# Mutating a nanobody against a bacterial antibiotic biosynthesis monooxygenase

The target was an antibiotic biosynthesis monooxygenase from bacteria.

Target sequence: MIVKNVVIAEFHVLKEHVETLEEGFRNSFSDTRAYSGCISIDAYLDETASTFIVVQDWESFEHYDAYLNWRIESGLFDFFDRILVGGRKGFRVRKLKKKDV

Starting nanobody, numbered sequentially along the chain: QVQLVETGGGLVQAGGSLRLSCAASGSTSSIAITGWFRQAPGKEREFVATILSAFGVAYYADSVKGRFTISRDNGKNMVYLQMHSLKPEDTAIYYCAASRSAKDLGEEGMGYWGQGTQVTVSS

Folding the sequences together gives this model.
């Protein structure tokens, strides 16, 4: 049985900053893919809602938490306060376990 | 307890190129932004460019957009300012600056400053 630890990050981005956030993902995802425990990361844009959905697979949620803390220490939330609707409130994370149904 | 040292300044003819380097040492893991400011004689220090540690996003003053590129090498704690198409009005002392907060990208938001490196662009 393959156990997946899926992390969904949602970014409700100000319309004028969609390209800024997309460029941020382009600049940063190679580092994310190289981070300990990252299996995969892909970004999707819901253009109507001005919302990026970033779908990630991690070896554990503890690996993801370490990764997120690293980004937070680098000023991630100050960046979000500039570009997301409601600032950092526009960033939401869900940690999901795969269920055999 | 962050030290910033600029290198790469010098004399260059108009239309030329120059790359400035900013080496950071000390407690660098919590730096949120690193940027460049410049001051011409008799003028106030002005923003040139900044790069965020988060996602490597860069911002530029209108006067340098398309001519200057800021970049970062995390492995070496280095930030670079690549300058192309230099004009005599780019002549200034260029300062590297950094902050633990990305809330204010302007001069007042900076917590750490280098000593500066002179850039002189001759006509």
């Amino acid at each position: 049985m393959i156990v997946k630890n899926v992390v969904i990050a949602e970014f409700h981005v100000l319309k004028e900053h969609v390209e800024t956030l997309e460029e941020g993902f382009r600049n940063s995802f190679s580092d994310t893919r190289a981070y300990s425990g990252c299996i995969s990361i892909d970004a999707y844009l819901d253009e109507t809602a001005s919302t990026f959905i970033v779908v990630q697979d991690w070896e554990s949620f503890e690996h993801y938490d370490a990764y997120l803390n690293w980004r937070i220490e680098s000023g991630l939330f100050d960046f979000f306060d500039r570009i997301l609707v409601g600032g950092r409130k526009g960033f939401r994370v869900r940690k999901l376990k795969k269920k055999d149904v | 307890q962050v030290q910033l040292v600029e290198t790469g300044g010098g004399l260059v003819q108009a239309g030329g190129s120059l790359r400035l380097s900013c080496a950071a040492s000390g407690s660098t893991s919590s730096i949120a932004i690193t940027g460049w400011f410049r001051q011409a004689p008799g003028k106030e220090r002005e923003f040139v460019a900044t790069i965020l540690s988060a996602f490597g996003v860069a911002y530029y003053a209108d006067s340098v957009k398309g001519r200057f590129t800021i970049s970062r090498d995390n492995g070496k704690n280095m930030v670079y300012l690549q300058m192309h198409s230099l004009k005599p009005e780019d002549t200034a002392i260029y300062y590297c600056a950094a902050s633990r907060s990305a809330k204010d990208l302007g001069e007042e938001g900076m917590g750490y400053w280098g000593q500066g490196t002179q850039v002189t662009v001759s006509s």

All structures were predicted, and the rankings were computed from their interfaces rather than measured.

## S53D

In CDR2 of the nanobody, S53 packed against the target's S74. The design carrying S53D ranked lower than the starting sequence, which remained the best design so far. It could not be placed on the target with confidence. Aspartate is larger than serine and costly to strip of water, so a charge may have been unwelcome at this close contact.

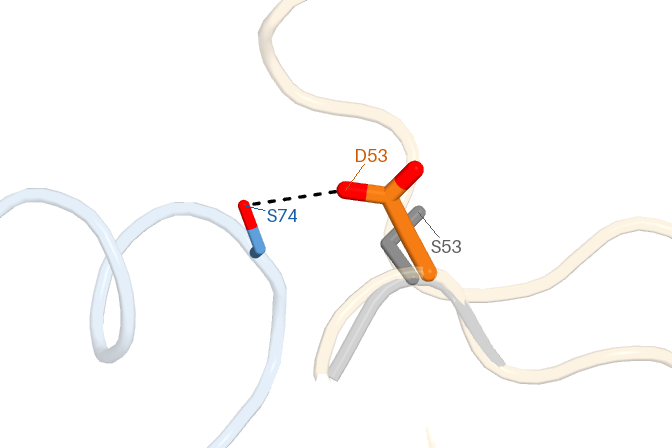
S53D beside target S74, with the old side chain in gray, the new one in orange and target residues in blue. Each close-up shows one of several predicted models, with close polar atoms joined by dashes; the description keeps to bonds found in a majority of the models.

## I31H/Y59T

This design changed I31 in CDR1, which grazed target S74, and Y59 in CDR2, which lay lightly against target T20, F79, R82 and I83. It ranked lower and was set aside. No reliable binding pose emerged. Histidine made one position more polar and threonine shortened the other, but their effects could not be separated.

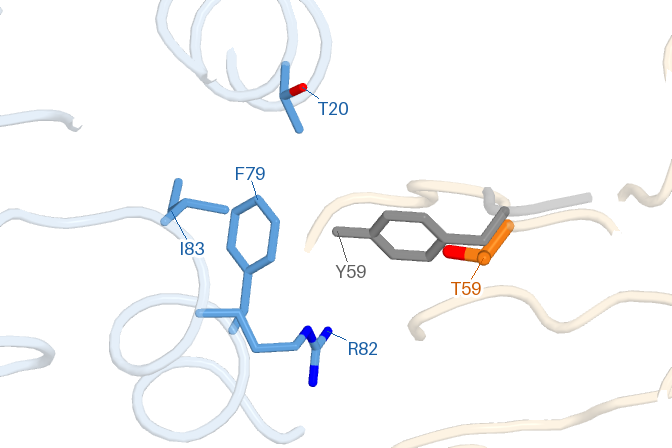
Y59T with target T20, F79, R82 and I83.

## Y59M

Here Y59 alone was replaced, exchanging its light contact with target T20, F79, R82 and I83 for whatever methionine could offer. The result ranked below the starting design, and its position on the target was uncertain. A flexible hydrophobic chain was evidently no substitute, perhaps because the broad tyrosine ring covered this edge of the site better.

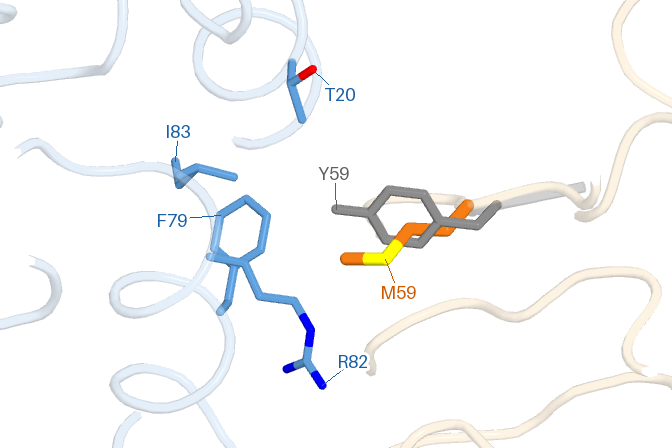
Y59M near target T20, F79, R82 and I83.

## S101H

S101, in CDR3, only brushed the target's D78. Histidine at this position lowered the ranking, so serine stayed. The prediction did not settle on a dependable complex. The ring may have crowded the loop, although so faint an original contact explained little.

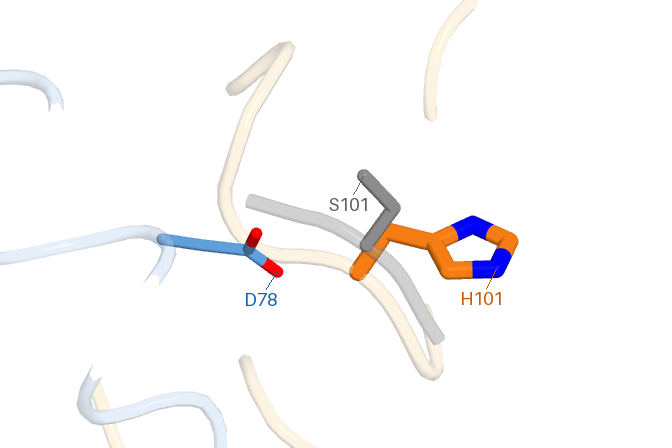
S101H next to target D78.

## L52N/D104E/L105F

These mutations spanned CDR2 and CDR3. Binder L52 packed on target F79, while D104 lightly touched target R82 and L105 packed against it. The design ranked far lower and was dropped, with no trustworthy pose to inspect. Setting a polar asparagine against a phenylalanine ring was a plausible cause, but either CDR3 mutation could have contributed.

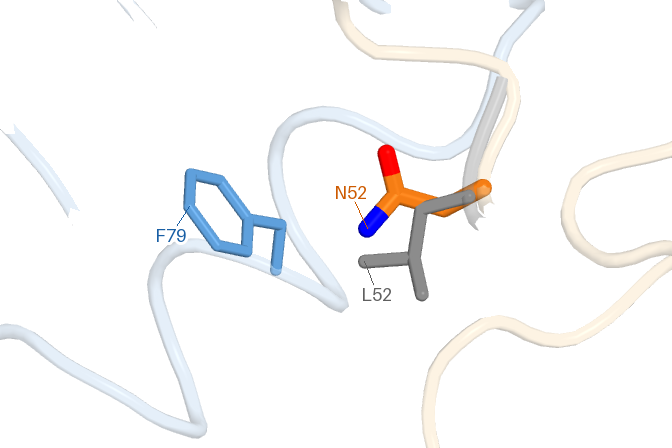
L52N with target F79, the variant overlaid on the earlier design's pose.

## K103H

K103 in CDR3 packed on target D78 and hydrogen bonded through its backbone to target R82, while its positive charge lay close to that of target R88. With K103H the design ranked lower, and lysine was retained. The binding arrangement became uncertain. Any relief of repulsion may have been outweighed by losing the long, flexible chain that lay against the acidic D78.

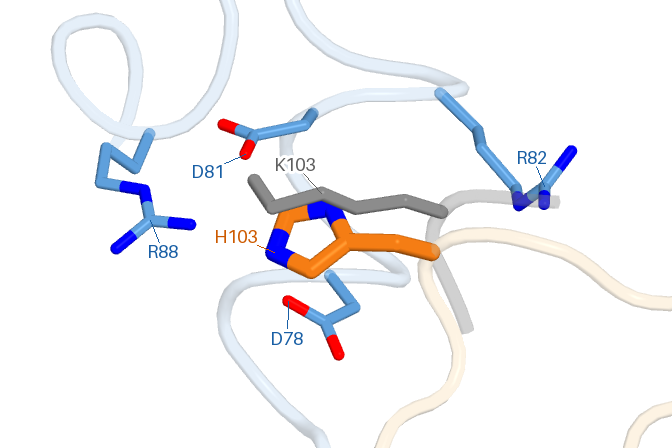
K103H among target D78, D81, R82 and R88.

## L52I

Binder L52, which rested on target F79, was changed to its isomer isoleucine. This design ranked higher and became the best design so far. I52 still packed on F79, and the gains appeared nearby, where binder A54 added a backbone hydrogen bond to target R71 and packing on target S74. Isoleucine branches closer to the backbone than leucine does, and it may have adjusted the seating of CDR2 while preserving the hydrophobic contact.

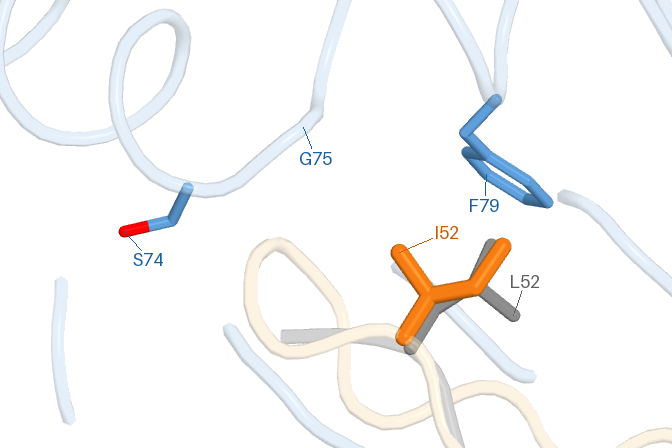
L52I with target S74, G75 and F79.

## A54M/F55Y

Both mutations fell at the tip of CDR2. A54 made backbone hydrogen bonds to target R71 and S74 and packed on S74, G75 and L76. F55 sat among target L21, G24, F25, S28, R71, L76 and F79. The pair ranked far below the L52I design and was discarded. No convincing complex was predicted. Methionine may have been too long for the space around alanine, or the tyrosine hydroxyl may have been ill suited to a largely nonpolar pocket.

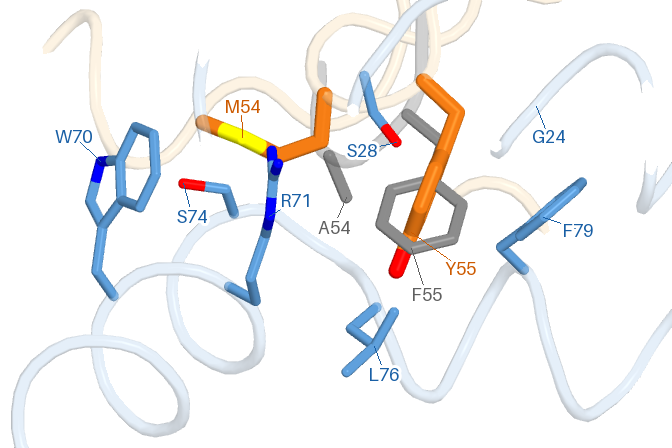
A54M/F55Y with target G24, S28, W70, R71, S74, L76 and F79.

## F55K/Y59H

Binder F55, in the pocket lined by target F25, L76 and F79, became lysine, and Y59, at the margin near target I83, became histidine. The ranking fell far below that of the best design so far, and neither mutation was kept. The nanobody had no well-defined placement. Burying a charge among hydrophobic residues would be costly, though replacing Y59 had already proved unfavorable by itself and may have added to the loss.

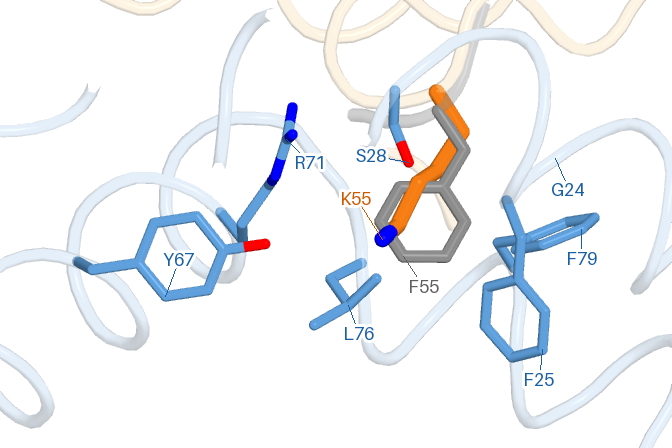
F55K overlaid on the earlier design's pose, with target G24, F25, S28, Y67, R71, L76 and F79.

## F55I/A102L/L105I

This design altered the pocket residue F55 along with A102, which packed on target D78 and hydrogen bonded to it through the backbone, and L105, which lay on target R82. It ranked far lower, leaving the L52I design in place. Its pose was too uncertain to interpret. All the new residues were hydrophobic, which suggested a problem of shape: isoleucine may have fitted either site poorly, or leucine may have crowded D78.

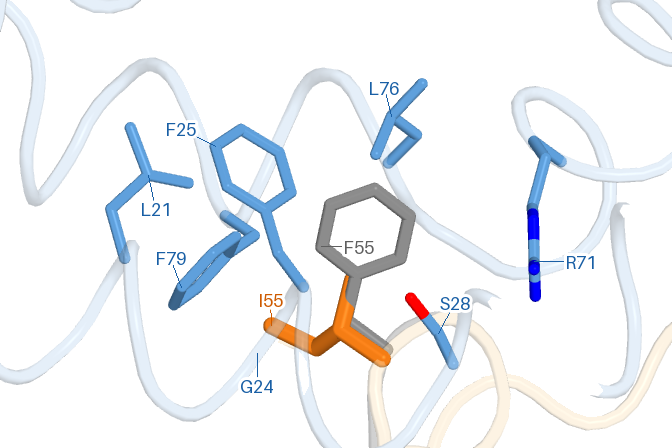
F55I with target L21, G24, F25, S28, R71, L76 and F79.

## G56D/S101N

G56 in CDR2 formed a backbone hydrogen bond to target N27, and S101 in CDR3 skimmed target D78. Mutating both left the ranking essentially unchanged, and the pair was not carried forward. D56 kept the hydrogen bond, N101 remained a marginal contact, and binder F55 gained its own backbone hydrogen bond to N27. A contact made by the main chain can survive a change of side chain, which probably explained the tolerance at position 56.

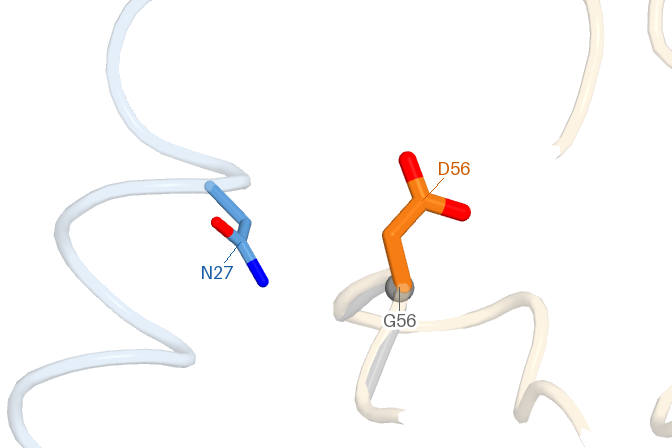
G56D beside target N27.

## F55M

Methionine alone replaced binder F55, whose ring contacted target L21, G24, F25, S28, R71, L76 and F79. The design ranked higher, and F55M joined L52I in the best design so far. M55 packed on G24, F25, L76 and F79, giving up L21, S28 and R71, so broader contact could not explain the gain. An unbranched, flexible, nonpolar chain may have settled into the pocket more comfortably than a rigid ring. Tyrosine, lysine and isoleucine each lacked some of those properties, although they had been tested only alongside other mutations.

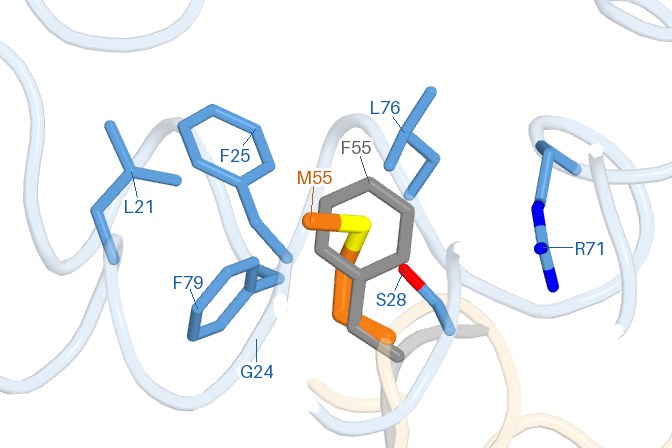
F55M with target L21, G24, F25, S28, R71, L76 and F79.

## S29T/A54P

S29 in CDR1 made only glancing contact with target S74, whereas A54 was held against target R71, S74, G75 and L76 by backbone hydrogen bonds and packing. This combination ranked far lower and was abandoned. The prediction gave no credible pose. Proline has no amide hydrogen and restricts backbone geometry, making it the likelier cause, but S29T was not tested separately.

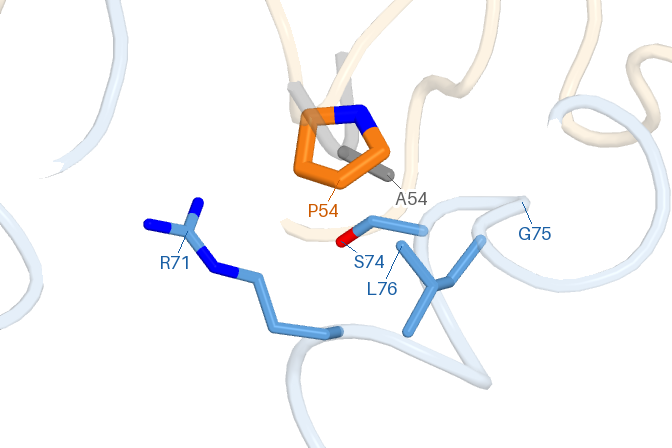
A54P with target R71, S74, G75 and L76.

## S29R/S30G

The adjacent CDR1 serines lay at the fringe of the interface, S29 near target S74 and S30 near target E73. Replacing them raised the ranking, and both mutations entered the best design so far. R29 formed a salt bridge with E73, G30 stayed in faint contact with that glutamate, and binder M55 regained packing on target L21. Arginine probably supplied reach and a complementary charge, while glycine may have let the loop accommodate it. The gain belonged to the pair.

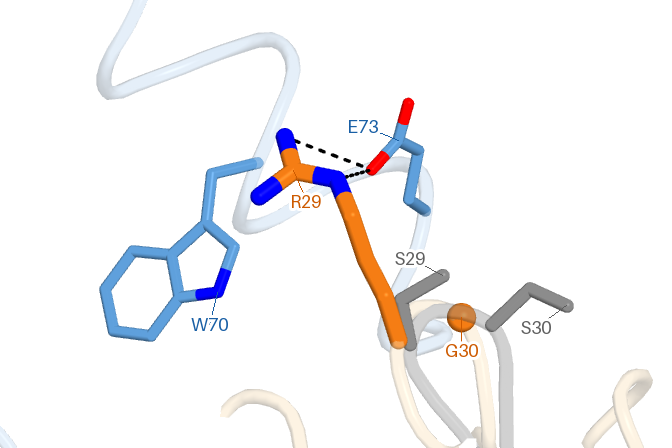
S29R/S30G with target W70 and E73.

## A54W/L105G

Binder A54, close against target R71, S74, G75 and L76, became tryptophan, and L105, which packed on target R82, became glycine. The design ranked far lower and went no further. Its docking could not be predicted reliably. The large indole may have forced CDR2 away from its backbone partners, while glycine left no side chain to cover R82. Either could have accounted for the drop.

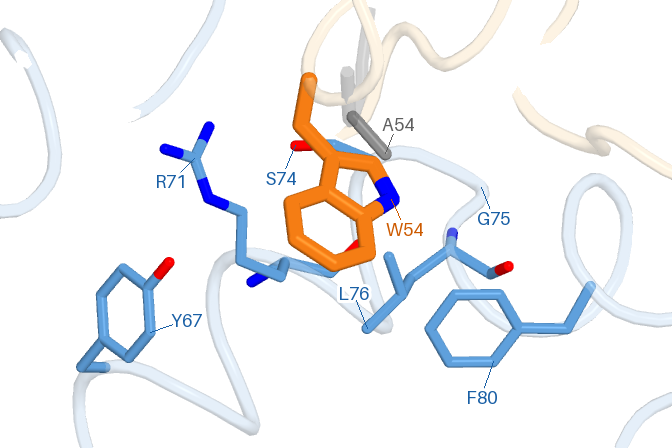
A54W overlaid on the earlier design's pose, with target Y67, R71, S74, G75, L76 and F80.

## G109A

G109 in CDR3 had no consistent contact with the target. The G109A design ranked about level with the best design so far and did not replace it. Alanine likewise stayed clear of the target. Elsewhere, binder M55 lost its packing on target L21, and framework R72 came near the like charge of target R71. The added methyl group appeared to be tolerated without offering anything itself.

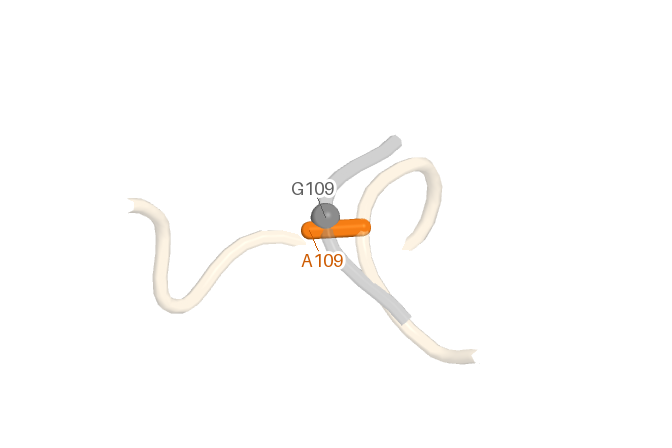
G109A, with no target residue close enough to be drawn.

## L105W/G106T/G109A

All of these mutations lay in CDR3, where L105 packed on target R82 and neither G106 nor G109 touched the target consistently. Together they ranked higher and gave a new best design so far. W105 packed on R82, while T106 and A109 made no lasting contact. In the framework, binder R72 gained a salt bridge to target D31, despite lying near target R71, and binder N74 gained a hydrogen bond to D31.

Tryptophan offers a broad face to arginine, and replacing glycines can stiffen a loop, so either effect may have shifted how the nanobody sat. G109A alone had changed little, but the contributions of the individual mutations in this combination remained unresolved.

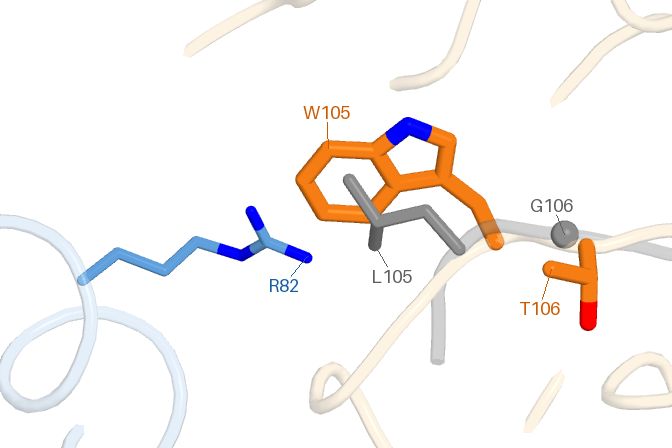
L105W/G106T with target R82.

## Y59N

Binder Y59 still lay lightly against target T20, F79, R82 and I83 when it was changed to asparagine. The design ranked lower, and tyrosine was kept. N59 had no steady contact with the target, and a backbone hydrogen bond gained between binder A102 and target R82 did not compensate. As with methionine, the result suggested that tyrosine's size and shape mattered more than its light contacts implied.

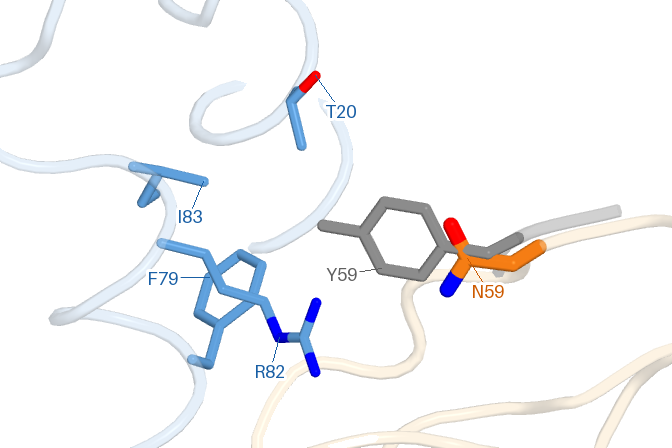
Y59N with target T20, F79, R82 and I83.

## The resulting design and the target's preferences

The best design overall carried S29R/S30G/L52I/F55M/L105W/G106T/G109A. It ranked far higher than the starting nanobody, and its interface was predicted with confidence.

Final sequence: QVQLVETGGGLVQAGGSLRLSCAASGSTRGIAITGWFRQAPGKEREFVATIISAMGVAYYADSVKGRFTISRDNGKNMVYLQMHSLKPEDTAIYYCAASRSAKDWTEEAMGYWGQGTQVTVSS

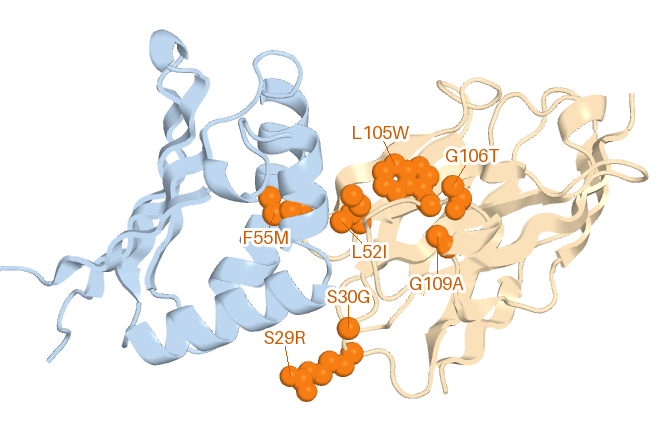
The final complex, with the target in pale blue, the binder in pale orange and side chains that differ from the start as orange spheres.

The predictions favored an interface centered on CDR2 and the largely helical surface around target G24, F25, L76 and F79. Methionine suited binder position 55 in that pocket, with isoleucine at 52 and valine at 57 packing on F79. Alanine at 54 kept the backbone close to target R71 and S74, and the backbone at 56 bonded to target N27. Tyrosine was preferred at 59 over every replacement tried.

Around this center, the favored design matched the target's charged residues. Binder R29 paired with target E73, and framework R72 and N74 engaged target D31. In CDR3, A102 and K103 lay against target D78, while the K103 backbone and the ring of W105 met target R82.

The predictions argued against aspartate at binder position 53, histidine at 101 or 103, and replacing Y59. Less directly, since these mutations came only in combinations, they also disfavored bulk or proline at 54, a polar residue at 52, a charged, hydroxyl-bearing or β-branched residue at 55, and removing the side chain at 105.